# Mutating a nanobody against a Fur family regulator

The target was a Fur family transcriptional regulator from Mycobacteriaceae.

Target sequence: MTTADTLAVREQLVAVLRAADRPMTSAELAGVLPWQTHRLDVGCELVCHAPRRPAAMRVVECHRSWHLVSRPRSSQDSRTGIYRHLRSLAREGIIRSIPLGPRKVQWEFVGE

Starting nanobody: EVQLVESGGGLVQAGGSLRLSCVASGITSKDFAMAWYRQPPGNERDWVATIIADLTSYADSVKGRFTVSRDNAKNTLYLQMNSLEPEDTATYYCWDVFRQIWGQGTLVTVSS

Predicted structure:
């Protein structure tokens, strides 16, 4: 969301891929990253009292009509998605994509 | 086979401190990449902290109170927990980022 968050997630992705001894998919990478805190503009019925809450969401702050929540990263979600960061890193030549099939890719660190 | 063994849990009064340890056997990665999660009673696992090489990250609920560190010579991950609150009561798990394996967990109970 913020420029600082973008720099942090990009640094984390490079650190993971540099340390990895194998290529990793976007889903694998999303699963190993620190969770992201972001704002949800929804009331308590959809967050605090929801009959079916996302399993890995935590409420950080409740303001009744909006909430600050912490959620794991995901592959392509608009808020928590990391795919755009992976594409940007690949465009810069820091990592590269390895196709596994239609719509499925792995990523690996290129180095210097 | 790789195994993760957590220790250091126990009963502690609110405001107290504990240090958890996670000993890893058979780790062969170039860099250290591990995390702490916790499962409060009746809830799903929450992310607590991650260390990837020299990068550390913390969940908002524990920032400033918990510190993750490592001892590469002993293949050990630590979680120093200060200013404990009853809401920190959970089973704490260490997790190997690249092998995606969990330890068996160590119970921390914080009494008010």

All structures and outcomes were computed predictions, and none was confirmed by experiment.

## D31N/F98E

We began with two binder loops. In CDR1, D31 rested against target A19, and in CDR3, F98 covered target V16, A19, A20 and M24. The D31N/F98E variant ranked far lower than the starting design, which remained our template, the best design so far. The nanobody could no longer be placed reliably. A charge facing that nonpolar patch was probably costly, although neither mutation was tested alone.

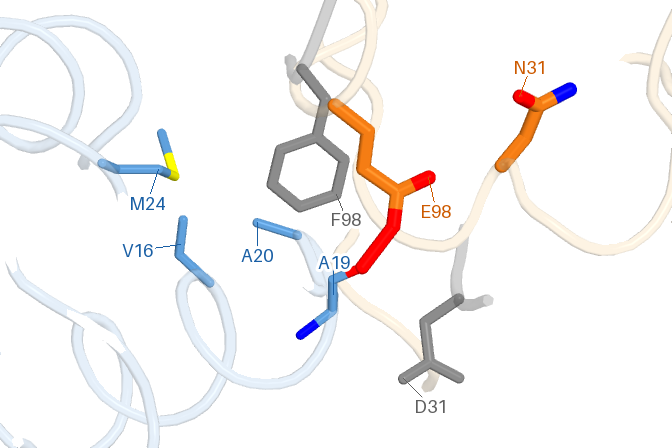
F98E and D31N near target V16, A19, A20 and M24, with old side chains in gray, new ones in orange and target residues in blue. These views use one predicted model apiece and draw its polar contacts as dashes; the text follows the consensus of the predictions, so the two can differ.

## T50N/L55I

In CDR2, T50 grazed target V32 and P34, while L55 lay against target E11 and A15. With T50N/L55I, predicted binding was greatly reduced, and we kept the template. No dependable binding orientation emerged. The more polar asparagine or the earlier branching of isoleucine may have fitted poorly.

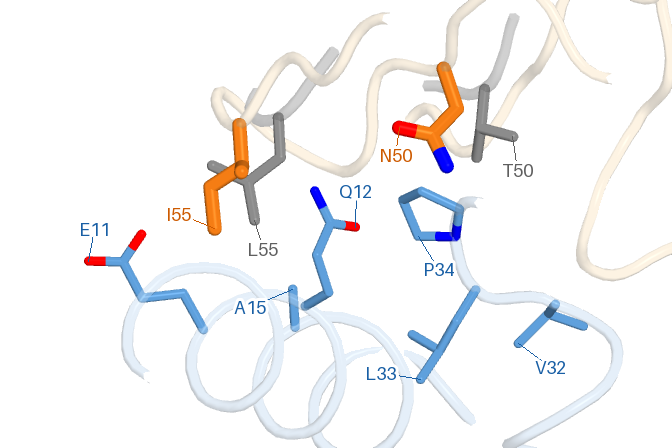
L55I and T50N with target E11, Q12, A15, V32, L33 and P34.

## D31V/M34Y

Both of these mutations fell in CDR1, where D31 touched target A19 and M34 had no consistent partner on the target. The modelled interface deteriorated, so neither was kept. V31 still met A19 and Y34 made no steady contact, but binder I52 lost its contact with target A15. Perhaps the bulky tyrosine disturbed the loops from within.

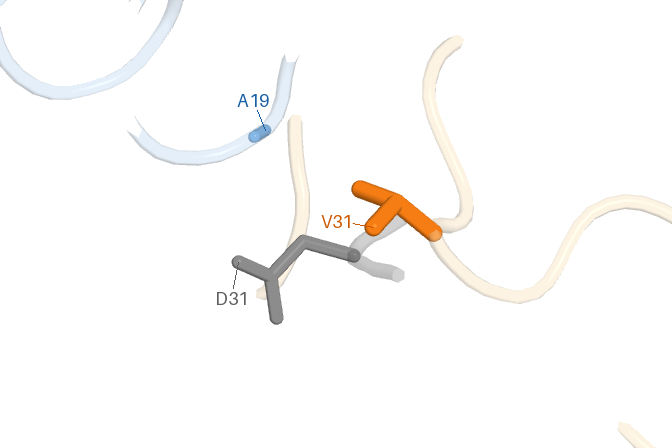
D31V beside target A19.

## S57T/F98N

Here we changed S57 in CDR2, which hydrogen-bonded to target Q12 and leaned on target P34, together with F98 on its nonpolar patch. This variant ranked far below the template and was dropped. Its placement was uncertain, most plausibly because a small polar asparagine could not replace the aromatic ring.

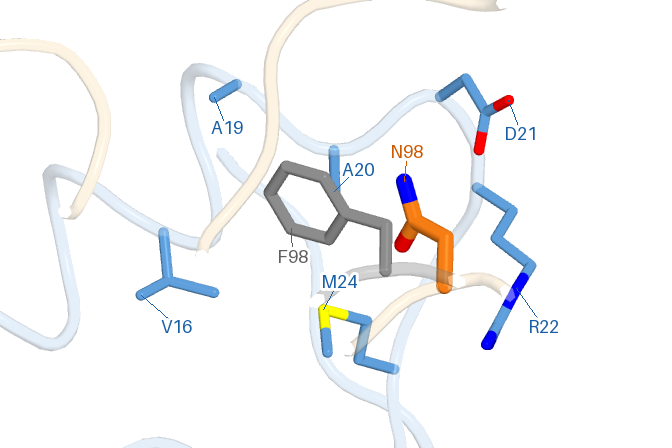
F98N with target V16, A19, A20, D21, R22 and M24.

## K30Y/D31W

Back in CDR1, K30 brushed target A19 and D31 sat against it. Making both aromatic was expected to hurt, and the template stood. The prediction did not settle on a binding mode, so I could only suspect that two large rings crowded this edge of the site.

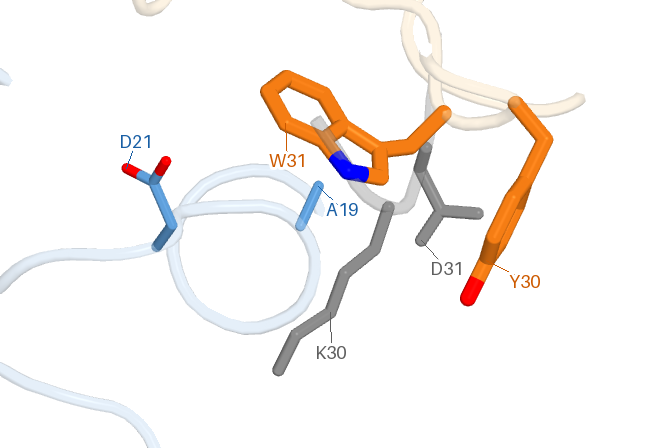
D31W and K30Y, laid onto the earlier design's pose, near target A19 and D21.

## L55M/S57D

This CDR2 pair replaced L55, next to target E11 and A15, and S57, the partner of target Q12 and P34. The modelled interface deteriorated sharply, and we discarded both mutations. There was no trustworthy complex to inspect. Aspartate may have been poorly accommodated beside the proline ring, though methionine could also have contributed.

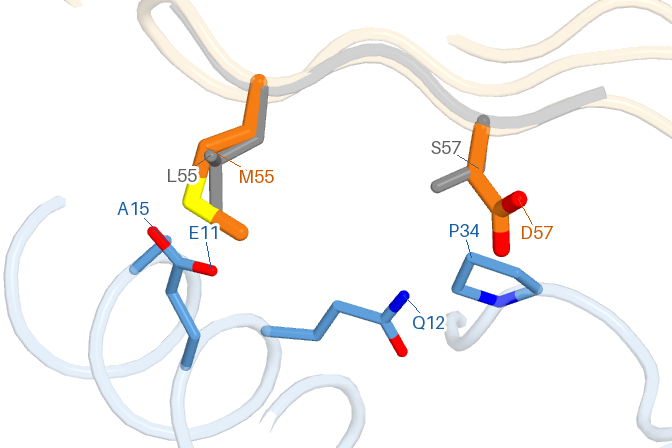
L55M and S57D, laid onto the earlier design's pose, with target E11, Q12, A15 and P34.

## T50P/F98I

We then returned to T50, lightly touching target V32 and P34, and F98, spread over the patch around target A20. Predicted binding fell steeply with T50P/F98I, leaving the template as it was. The binder had no convincing position. Proline might have distorted the strand at the base of CDR2, and isoleucine, though hydrophobic, lacked the ring's broad face.

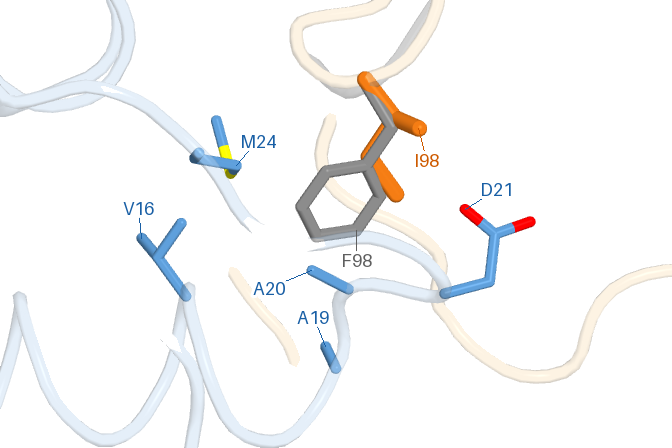
F98I, laid onto the earlier design's pose, with target V16, A19, A20, D21 and M24.

## L55F/F98W

Next, two hydrophobic residues grew larger: L55, against target E11 and A15, and F98, against target V16, A19, A20 and M24. The variant ranked higher and became the template.

The nanobody shifted on the target. F55 now lay across target A15, V16 and A19, while W98 met target A20, R22 and M24. Binder T50 gained a hydrogen bond to the backbone of target V32, and framework residues E44 and W47 reached target A56 and L33, respectively. In exchange, binder I52 left target A15 and V16, and binder S57 loosened from target P34. The larger rings probably covered the nonpolar surface more fully, but I could not credit either alone.

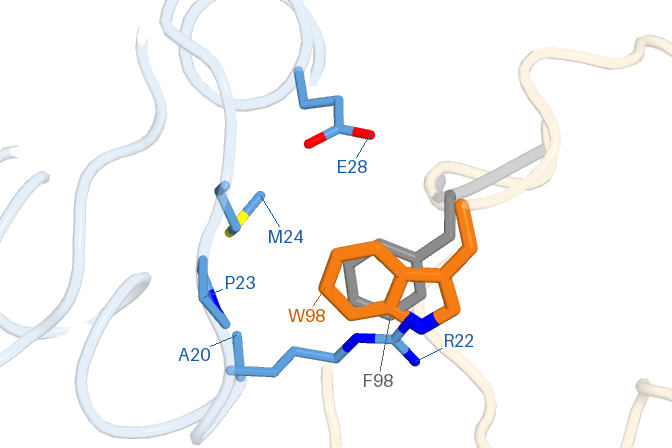
F98W with target A20, R22, P23, M24 and E28, the old binder laid onto the new pose.

## I52Y/S57G

In the new template, CDR2 residue I52 sat on target A19 and A20, and S57 only skimmed target P34. I52Y/S57G was expected to hurt badly and was not carried forward. The docking became unreliable. Tyrosine may have been too large for the space, or glycine may have made the loop too flexible.

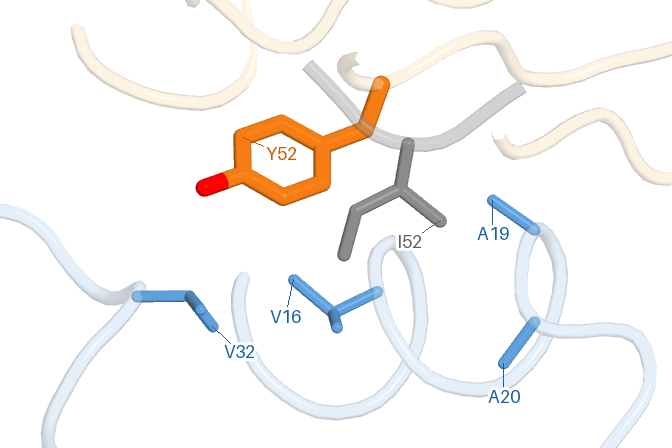
I52Y with target V16, A19, A20 and V32.

## A53G/S57T

These CDR2 mutations altered two marginal contacts, A53 with target A19 and S57 with target P34. Predicted binding improved, and both entered the template. G53 still hardly reached A19, but T57 packed against P34 and binder I52 picked up target V32. Binder R38 also no longer sat close to the like charge of target R58. Threonine's extra methyl group plausibly suited the proline ring, while glycine may have let the loop settle.

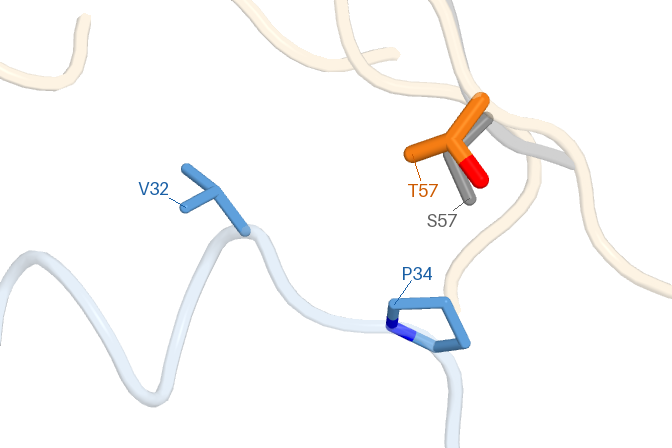
S57T beside target V32 and P34.

## I52H/F55W

By now I52 touched target A19, A20 and V32, and its CDR2 neighbour F55 touched target A15, V16 and A19. With I52H/F55W the design ranked far lower, so the template held. No clear arrangement of the partners was predicted. A polar histidine among nonpolar side chains was one likely problem, and tryptophan's bulk was another.

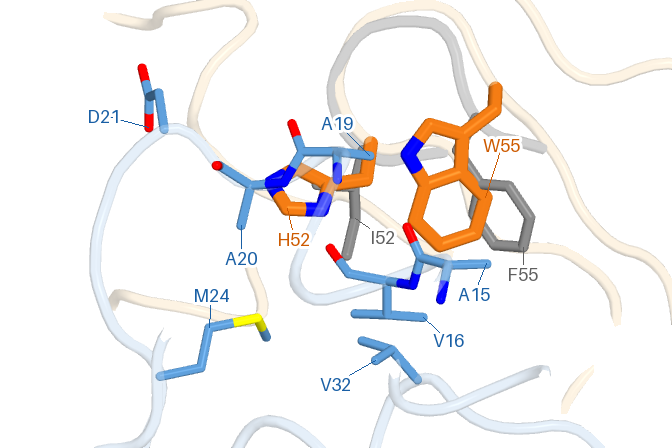
I52H and F55W, laid onto the earlier design's pose, with target residues including A15, V16, A19, A20 and V32.

## I52P/F55N

The same two residues, both resting on the target helix around A19, became proline and asparagine. The modelled interface deteriorated severely, and the pair was set aside. With the complex poorly defined, my best guess was that asparagine gave up hydrophobic contact while proline strained the loop.

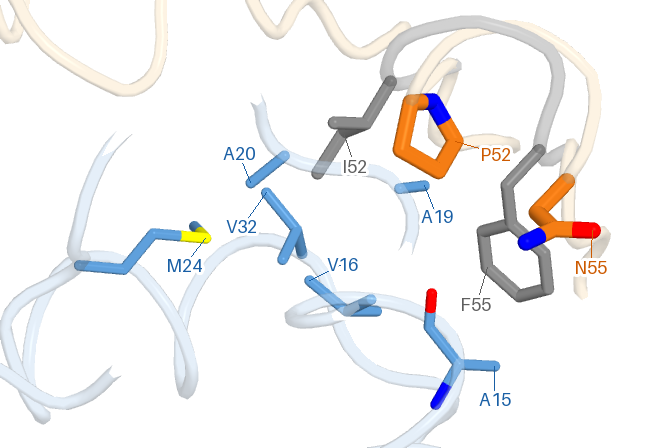
I52P and F55N, laid onto the earlier design's pose, with target A15, V16, A19, A20, M24 and V32.

## V97I/W98F

In CDR3, V97 contacted target E28 and V32, and W98 spanned target A20, R22, M24 and E28. V97I/W98F enlarged the first and restored the starting residue at the second. Predicted binding was much reduced, and we retained the template.

Both new residues lost E28. Binder I52 also lost target V32, and binder W95 lost target G31. Valine and tryptophan together apparently matched this surface more closely than their chemically similar replacements.

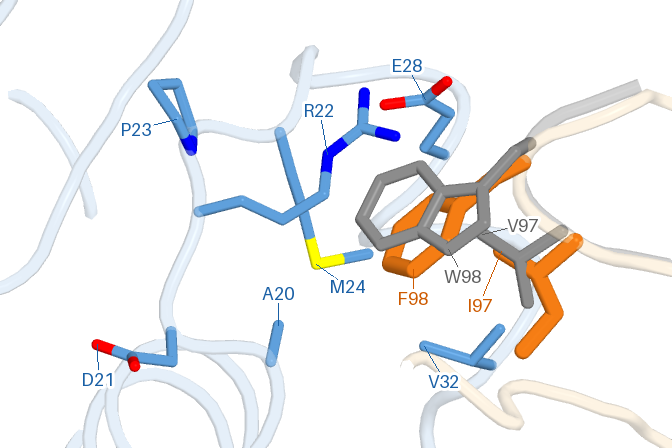
W98F and V97I with target residues including A20, R22, M24, E28 and V32.

## I52F

This time we changed only I52, which bridged target A19, A20 and V32. Phenylalanine ranked far lower, so isoleucine stayed. The nanobody could not be positioned with confidence. Since both side chains were hydrophobic, size or shape was the likely cause, consistent with the earlier variants carrying tyrosine, histidine or proline here.

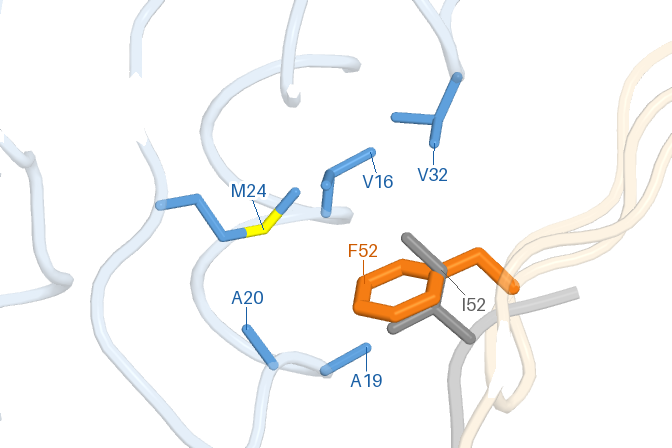
I52F with target V16, A19, A20, M24 and V32.

## T57P

Another single mutation replaced T57, the CDR2 residue against target P34. The modelled interface improved, making T57P part of the template. P57 kept the P34 contact, framework D46 gained packing against target R58, and binder F55 lost target A19. These contacts did not fully explain the gain, but proline may have stiffened the backbone while offering a nonpolar ring to P34.

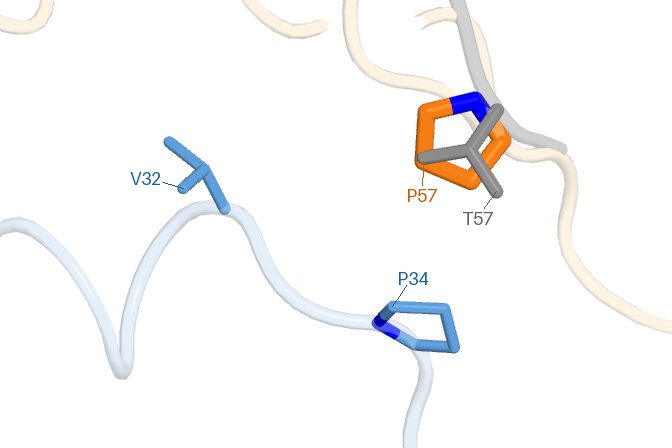
T57P beside target V32 and P34.

## T50A/P57T

Binder T50 lay against target V32 and hydrogen-bonded to its backbone, while P57 rested on target P34. T50A/P57T reduced predicted binding, and the template was kept.

A50 still touched V32 but had no hydroxyl for the bond, and T57 only grazed V32 and P34. Binder W47 and I52 gained target V32 and V16, respectively, but binder W98 lost target A20, and binder D31 approached the like charge of target D21. The missing bond probably mattered, though undoing the proline could also have explained the decline.

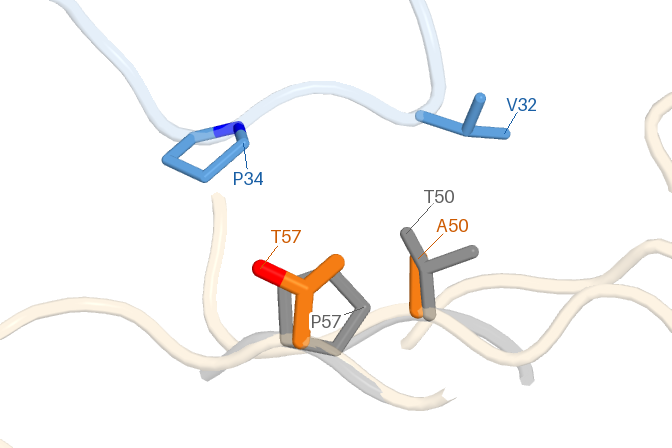
P57T and T50A with target V32 and P34.

## A53G/L55F/S57P/F98W

The best design overall was the template obtained with T57P. It differed from the start by A53G/L55F/S57P/F98W, ranked far higher, and had a confidently predicted interface.

Final nanobody: EVQLVESGGGLVQAGGSLRLSCVASGITSKDFAMAWYRQPPGNERDWVATIIGDFTPYADSVKGRFTVSRDNAKNTLYLQMNSLEPEDTATYYCWDVWRQIWGQGTLVTVSS

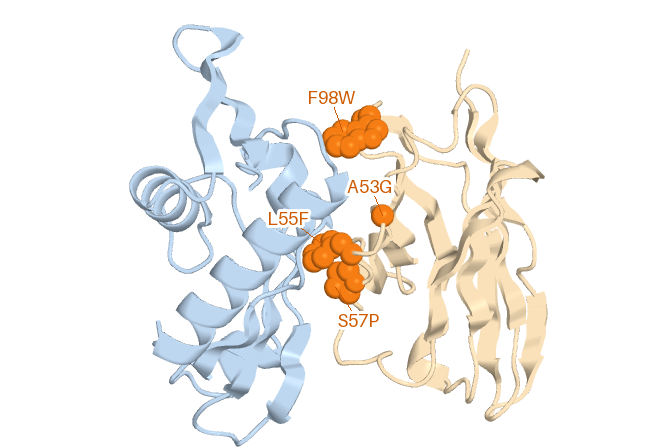
The whole final complex, with the target in pale blue, the binder in pale orange and side chains that differ from the start as orange spheres.

So what did this target want from a binder? The predictions favored hydrophobic coverage of its helices, with aromatic F55 on target A15 and V16, and broad W98 across target A20, R22, M24 and E28. Compact, branched side chains completed the fit, with I52 on target A19, A20 and V32, and V97 on target E28 and V32. Against target P34, proline was preferred to threonine at position 57.

Unchanged binder residues carried the rest. W47 covered target L33, P34 and W35, W95 rested on target G31, and D46 formed a salt bridge with target R58. The hydroxyls of Y37 and T50 bonded to the target backbone at G31 and V32.

The predictions disfavored phenylalanine at binder position 52, and every other variant that replaced that isoleucine. They also disfavored variants with a nonaromatic residue at 98, a replacement for T50 or added aromatic bulk in CDR1, although those warnings came from paired mutations and were less certain.